Antibody variants against a UPF0102 protein

The target was UPF0102 protein SAMN02745823_00132, from Bacillota: MNTKIQGRWGEALALDYLRRKKYEAVGMGYRTRYGEIDLIVKNREFIVFAEVKLRKSDKFAQAREFVDRSKQERLRKTAALWLCEHETALQPRFDVIEIYAPYGTETRLPTINHIENAF

The starting antibody Fv, with heavy (H:) and light (L:) chains each numbered sequentially, was: VH: EVQLVESGGGLVQPGRSLRLSCTASGFTDDYNWPSWVRQAPGKGLEWVAEIYDEDGEYHTEYAESVKGRFTISRDDSKSIVYLQMNSLRTEDTALYYCTRYGSGSDSDDDDSPIDMEVWGKGTTVTVSS VL: DIQMTQSPSSVSASVGDRVTITCRASQSIRKYINWYQQKPGKAPKLLIYAGSFLESGVPSRFSGSGSGTDFTLTISSLQPEDFASYFCQQIKEYPYTFGGGTKVEME

Modelled complex:
């Protein structure tokens, strides 16, 4: 299974999770020369730029690990470009959604760790 | 250290062709969205062309002044971006830069990766009779 | 194509001066503008992206403002290393055109 197929599967899982938490889907796979934002969702207060991380280890059940600084800067720049095109009064927020899937797309009960305001 | 090195410039007569190459090294990411920008002697900057991958397909964009004459392409296995320049005109005379955004280290201390817009030093193309 | 009209073409200034450079777009580009610095014999360096965001490592004396068609780069207190040429670039739609440049030189 190539990384692109697993990535899209993880994004779909994360989006379903966020919809259950009353977020509305705004966009997926937004790309610029600076980088890509996996998911863009909103609620009444926030416009959320979310990174989806697919993991085969359950390490995230322990101490929370942050998106490294390089990825944070890419997400910020890419979000800045999205905001140039889409006027909103909503507060920007950057989230991380970690998905534990030890068997990849064949994982029956993947678990999700949603880190709000991750950076 | 991250680096872009352009090559393939030279002196050519109008109507001839050149192929520029841009070799990338030192990048730690594989998100690759390269562009060509040129600067005529004593003049400002002109965006020329850009290529990016989307869903396994390459997409290209060109300045109107070069559309139909120039072709941008890439070979990701070699980390090279090309600019094929056909039907060259005197107004194509410039220093040609390649540029991309990327992650990498600009020092021996590899525990501090840097995100930056990287530019090469350029390669000179002179088109004259 | 969107044309970017940059002014002034040059300015003479002293260390400590406030320097203001403007760009006007031929149609609305919202905040889709980048600003670059270029020193003689060197490649351009990104200073400000998406209207007002500072690139990492760029001193806070640089600021960008504006929306729509009128944009400003400001250097609040000019330093010796700031004598250079500056270019705006619209990034709203292809082709991503540059302004004509502004040379900031020591008086």
């Amino acid at each position: 299974m190539n990384t692109k197929i697993q990535g899209r599967w993880g994004e779909a899982l994360a989006l379903d999770y966020l919809r259950r938490k009353k977020y509305e889907a705004v966009g997926m796979g937004y790309r610029t020369r600076y980088g890509e934002i996996d998911l863009i969702v909103k609620n009444r207060e926030f416009i959320v730029f979310a990174e989806v991380k697919l993991r085969k280890s359950d390490k995230f059940a322990q101490a929370r690990e942050f998106v490294d600084r390089s990825k944070q800067e890419r997400l910020r720049k890419t979000a800045a470009l999205w905001l140039c095109e889409h006027e909103t009064a909503l507060q920007p927020r950057f989230d991380v959604i970690e998905i534990y899937a030890p068997y990849g797309t064949e994982t029956r009960l993947p678990t999700i760790n949603h880190i709000e305001n991750a950076f | 250290e991250v680096q872009l090195v352009e090559s393939g410039g030279g002196l050519v007569q109008p109507g001839r062709s050149l192929r520029l190459s841009c070799t990338a090294s030192g990048f730690t990411d594989d998100y690759n969205w390269p562009s060509w920008v040129r600067q005529a002697p004593g003049k400002g900057l002109e965006w020329v062309a850009e290529i990016y991958d989307e869903d396994g397909e390459y997409h290209t964009e060109y300045a109107e002044s070069v559309k139909g004459r120039f072709t941008i392409s890439r070979d990701d296995s070699k980390s090279i971006v090309y600019l094929q320049m056909n039907s060259l005109r005197t107004e194509d005379t410039a220093l040609y830069y390649c540029t991309r955004y990327g992650s990498g280290s600009d020092s021996d201390d590899d525990d501090s990766p840097i995100d930056m817009e990287v530019w090469g030093k350029g390669t000179t193309v002179t088109v004259s009779s | 194509d969107i044309q970017m009209t940059q002014s002034p073409s040059s300015v003479s200034a002293s260390v400590g001066d406030r320097v203001t450079i403007t760009c006007r777009a031929s149609q609305s580009i919202r905040k889709y503008i980048n600003w670059y610095q270029q020193k003689p014999g060197k490649a351009p360096k990104l200073l400000i992206y998406a209207g007002s965001f500072l690139e990492s490592g760029v001193p806070s004396r640089f600021s960008g403002s504006g929306s729509g068609t009128d944009f400003t780069l400001t250097i609040s207190s000019l330093q010796p290393e700031d004598f250079a040429s500056y270019f705006c670039q619209q990034i709203k739609e292809y082709p991503y055109t540059f302004g004509g440049g502004t040379k900031v030189e020591m008086e």

Nothing here was measured experimentally; all structures and binding effects were computational predictions.

The first variant, H:Y31P with L:E55I, was much less likely to bind than the start, by the model. H:Tyr31 had lain along target residues Arg31 to Gly35, hydrogen bonding to their backbone, and L:Glu55 had formed a salt bridge with target Lys77. The variant could not be placed reliably, but neither new side chain could have supplied those polar bonds.

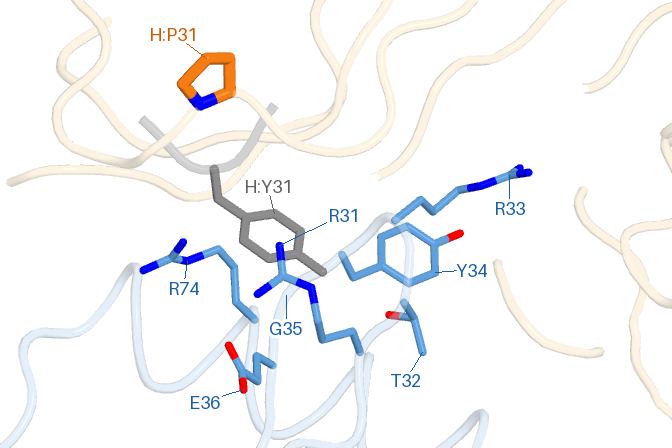
H:Y31P beside target Arg31 to Glu36 and Arg74, with the old side chain gray, the new one orange and the target blue. These views use one predicted model apiece and draw its polar contacts as dashes; the discussion ignores those that don't recur across predictions.

Pairing L:R30S with L:N34P gave a predicted loss. L:Arg30 had hydrogen bonded to the backbone of target Glu85, and L:Asn34 to target Tyr34. The new binding geometry was uncertain; serine may have been too short to reach, and proline had no polar side chain to offer.

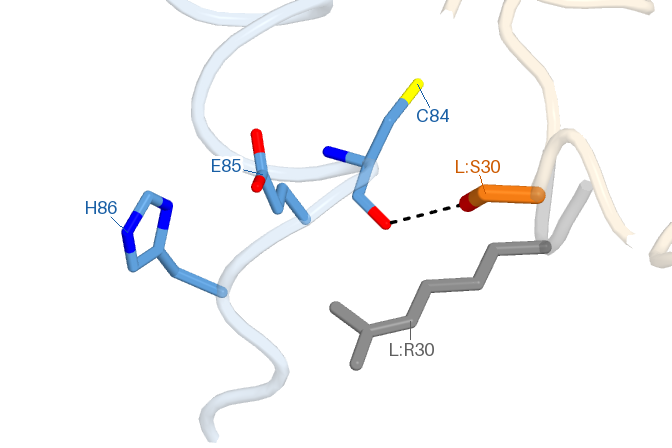
L:R30S near target Cys84, Glu85 and His86.

Two tryptophans, H:D29W and L:Y32W, brought a large predicted loss. H:Asp29 had paired with target Arg74, while L:Tyr32 had rested against target Leu81, Cys84 and Glu85. No dependable complex emerged, so the missing charge and the added bulk both remained possible causes.

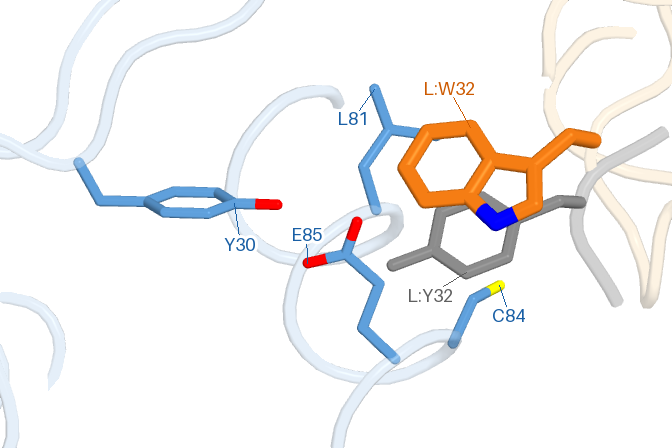
L:Y32W with target Tyr30, Leu81, Cys84 and Glu85.

With H:G102E and L:K31F, the model again found binding much less likely. H:Gly102 had only grazed target Arg74, as L:Lys31 had target Cys84. Those slight contacts did not explain the result, and the variant gave no trustworthy arrangement to inspect.

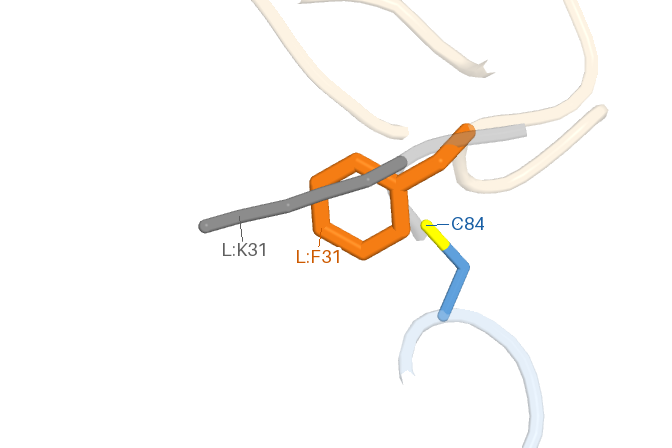
L:K31F next to target Cys84.

H:W33S with H:T99D also produced a large predicted loss. H:Trp33 had covered target Arg31, Thr32 and Arg33, whereas H:Thr99 had scarcely met that last arginine. Removing the broad aromatic surface was a plausible cause, though the new contacts could not be assigned. The start remained the best design so far.

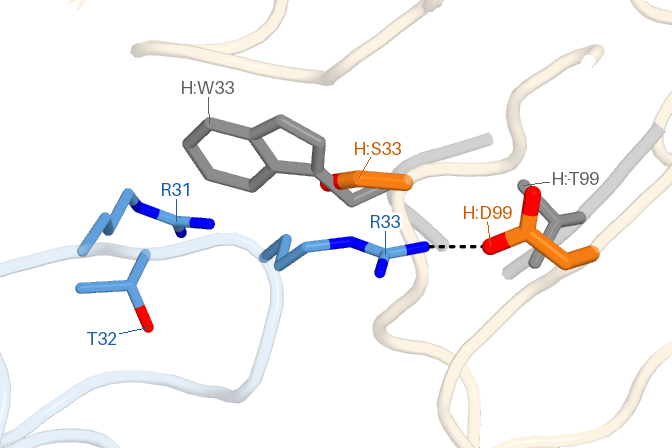
H:W33S and H:T99D beside target Arg31, Thr32 and Arg33.

The variant carrying L:Y32V and L:G51N was more likely to bind, by the model. L:Val32 still met target Cys84 and Glu85, but gave up the tyrosine's hydrogen bonds and its contact with target Leu81. Neither residue at L:51 touched the target consistently. Elsewhere, H:Tyr31, H:Asp115 and L:Arg30 gained packing against target Glu36, Glu73 and Glu87, respectively, suggesting that the interface had settled differently. Both mutations were carried forward in the best design so far.

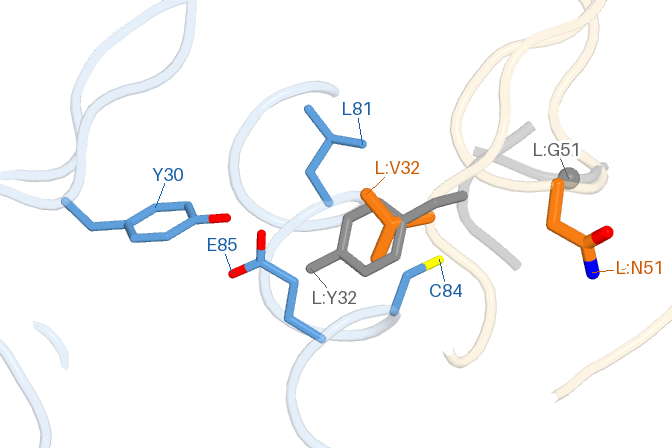
L:Y32V and L:G51N with target Tyr30, Leu81, Cys84 and Glu85.

On that background, H:Y31W and L:Y49E led to a large predicted loss. H:Trp31 kept much of the tyrosine's packing, but one hydrogen bond moved from the backbone of target Gly35 to that of Arg33. L:Glu49 retained contact with target Lys77, adding a salt bridge to it and a hydrogen bond to target Tyr34. These seemingly attractive contacts did not account for the outcome.

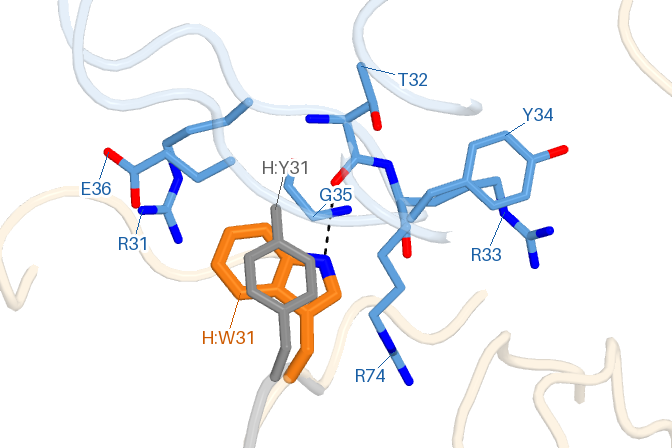
H:Y31W alongside target Arg31 to Glu36 and Arg74.

H:D55R and H:T99Q left predicted binding about unchanged and were not kept. H:Asp55 had formed a salt bridge with target Arg8; arginine put a like charge there, while making a backbone hydrogen bond to target Lys4. H:Gln99 lost a backbone hydrogen bond to target Arg33, but H:Glu50 gained a salt bridge to that residue. The exchanges may have balanced out.

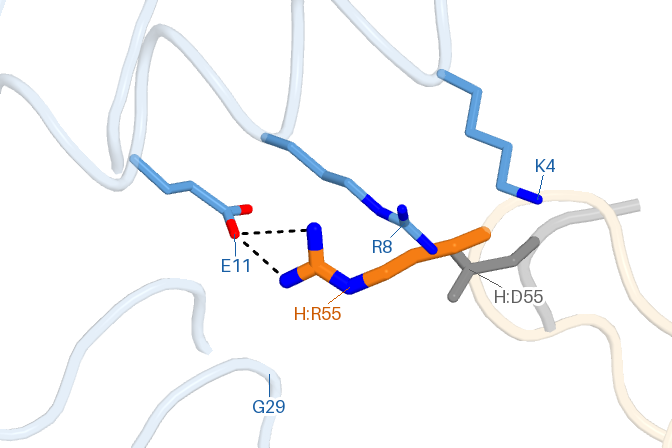
H:D55R near target Lys4, Arg8 and Glu11.

Combining H:Y31I with H:S103F made binding less likely, by the model. H:Ile31 touched target Gly35 and Arg74 but lacked the tyrosine's wider packing and its bonds to the target backbone. H:Phe103 leaned on target Ser70 where serine had hydrogen bonded, and H:Asp115 lost its hold on that residue too. Both sites probably missed their polar groups.

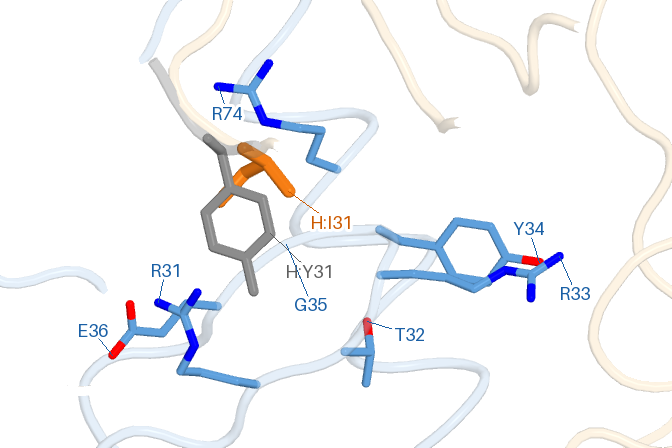
H:Y31I with target Arg31 to Glu36 and Arg74.

H:Y101F with L:R30N was roughly neutral in the prediction, so the best design so far stood. H:Phe101 preserved packing against target Tyr34, Arg74 and Lys77, without the hydrogen bond to the lysine. L:Asn30 kept the bond to the backbone of target Glu85 but lost the salt bridge to target Glu87. Both lost interactions appeared dispensable, although a new backbone bond between L:Lys31 and target Cys84 may have compensated.

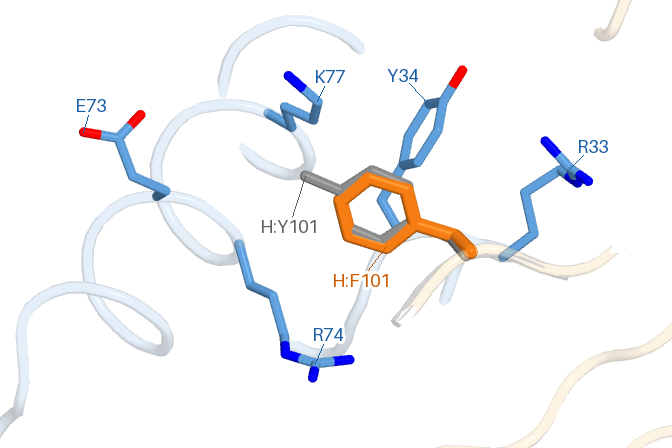
H:Y101F among target Tyr34, Arg74 and Lys77.

L:A50D and L:K92F together caused a large predicted loss. L:Ala50 had sat against target Ala80; aspartate instead met target Leu81 and Cys84, hydrogen bonding to the leucine's backbone. L:Phe92 lost the lysine's faint contact with target Glu85, and L:Arg30 parted from target Glu87. Placing a charge against a largely nonpolar stretch of helix may have been costly.

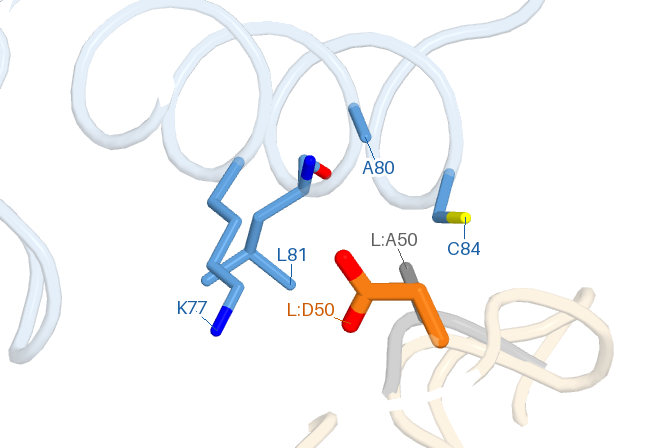
L:A50D facing target Lys77, Ala80, Leu81 and Cys84.

L:R30K and L:K92Y yielded a predicted gain. Like the arginine, L:Lys30 lay against target Glu85 and bonded to its backbone, though it no longer paired with target Glu87. L:Tyr92 found no lasting target contact. H:Asp29 gained packing against target Arg74, while H:Tyr31 lost it against target Arg31 and Glu36. The contacts offered no clear explanation, but both mutations joined the best design so far.

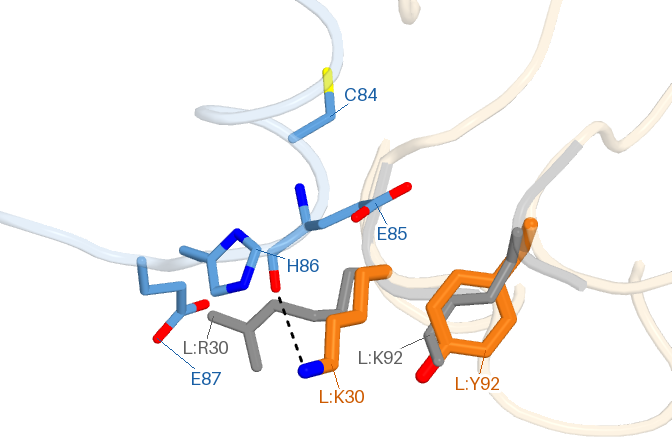
L:R30K and L:K92Y near target Cys84 to Glu87.

Adding L:V32F and L:I91L made that design much less likely to bind, by the model. L:Phe32 reached target Leu81 in addition to the valine's partners, Cys84 and Glu85. Meanwhile, L:Leu91 met target Arg33, where isoleucine had met Leu81. The ring may have displaced its neighbour, consistent with the earlier designs bearing tyrosine or tryptophan at L:32 ranking below the one that introduced valine.

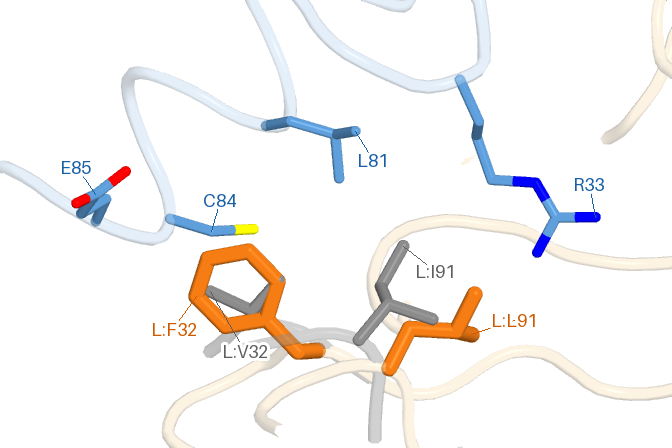
L:V32F and L:I91L with target Arg33, Leu81, Cys84 and Glu85.

For H:W33D with L:K30Y, the prediction was a large loss. H:Asp33 traded the tryptophan's packing across target Arg31 to Arg33 for a salt bridge with Arg31. L:Tyr30 still touched target Glu85 but no longer bonded to its backbone. The new charge pair, even with additional hydrogen bonds nearby, apparently could not replace what was removed.

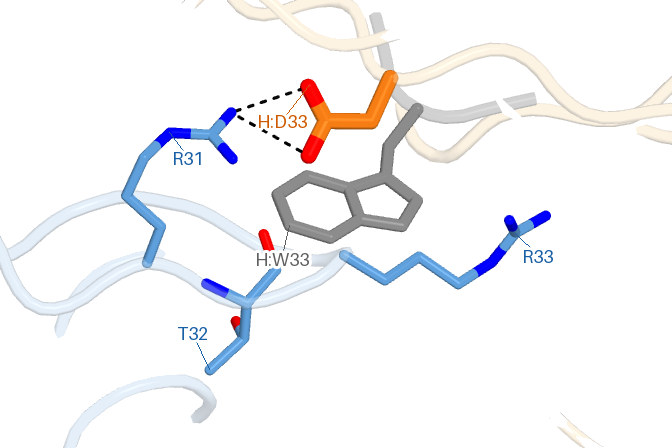
H:W33D beside target Arg31, Thr32 and Arg33.

H:Y101Q with L:F53N gave a predicted gain, and both were kept. H:Gln101 stayed against target Tyr34 and Arg74, let go of target Lys77 and added a backbone hydrogen bond to the arginine. L:Asn53 only brushed target Ala80, where phenylalanine had packed. H:Asp115 gained packing against target Arg74 and lost its bond to target Ser70. A better fit around that arginine was one possible reason, although H:Asp29 packed less against it.

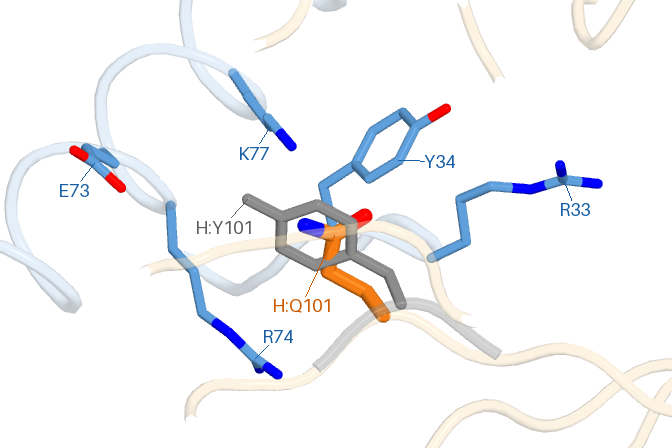
H:Y101Q among target Tyr34, Arg74 and Lys77.

The best design overall carried H:Y101Q, L:R30K, L:Y32V, L:G51N, L:F53N and L:K92Y. By the model, it was far more likely to bind than the start, and its interface was confidently predicted.

Its sequence was: VH: EVQLVESGGGLVQPGRSLRLSCTASGFTDDYNWPSWVRQAPGKGLEWVAEIYDEDGEYHTEYAESVKGRFTISRDDSKSIVYLQMNSLRTEDTALYYCTRQGSGSDSDDDDSPIDMEVWGKGTTVTVSS VL: DIQMTQSPSSVSASVGDRVTITCRASQSIKKVINWYQQKPGKAPKLLIYANSNLESGVPSRFSGSGSGTDFTLTISSLQPEDFASYFCQQIYEYPYTFGGGTKVEME

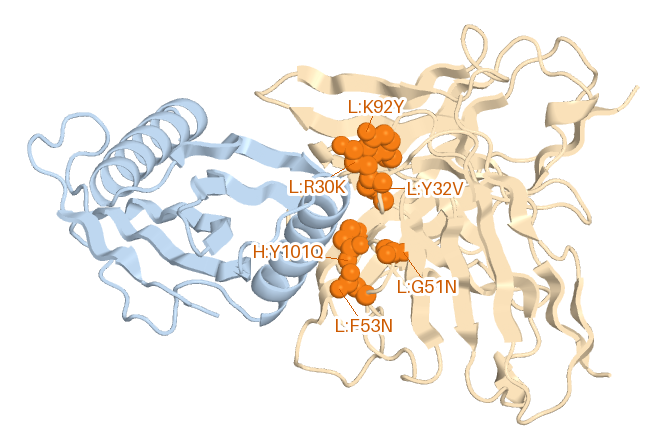
The whole final complex, with the target pale blue, the binder pale orange and side chains that differ from the start as orange spheres.

What, then, did this target want from a binder? Mutations came in pairs, so preferences at single positions remained inferences. Along target Arg31 to Gly35, the predictions favored H:Tyr31, which combined ring packing with bonds to the target backbone, and the broad surface of H:Trp33. Every variant replacing either showed a predicted loss. Around them, acidic side chains met the target's positive charges: H:Asp29 and H:Asp115 at Arg74, H:Glu50 and H:Glu117 at Arg33, and L:Glu55 and H:Asp115 at Lys77. Small polar residues, H:Ser103 and L:Asn34, bonded to target Ser70 and Tyr34.

Along the target helix from Ala80 to Glu85, the predictions favored compact nonpolar side chains, namely L:Val32, L:Ala50 and L:Ile91, with a hydrogen bond donor such as L:Lys30 reaching the helix end. Aromatic rings were not needed at H:101 or L:53, where amides served. The predictions argued against proline at the contacts tested, bulky rings at L:32, and acids at H:33, L:49 or L:50. Even on this positively charged surface, variants that traded an aromatic ring for a new salt bridge were predicted to bind much less well.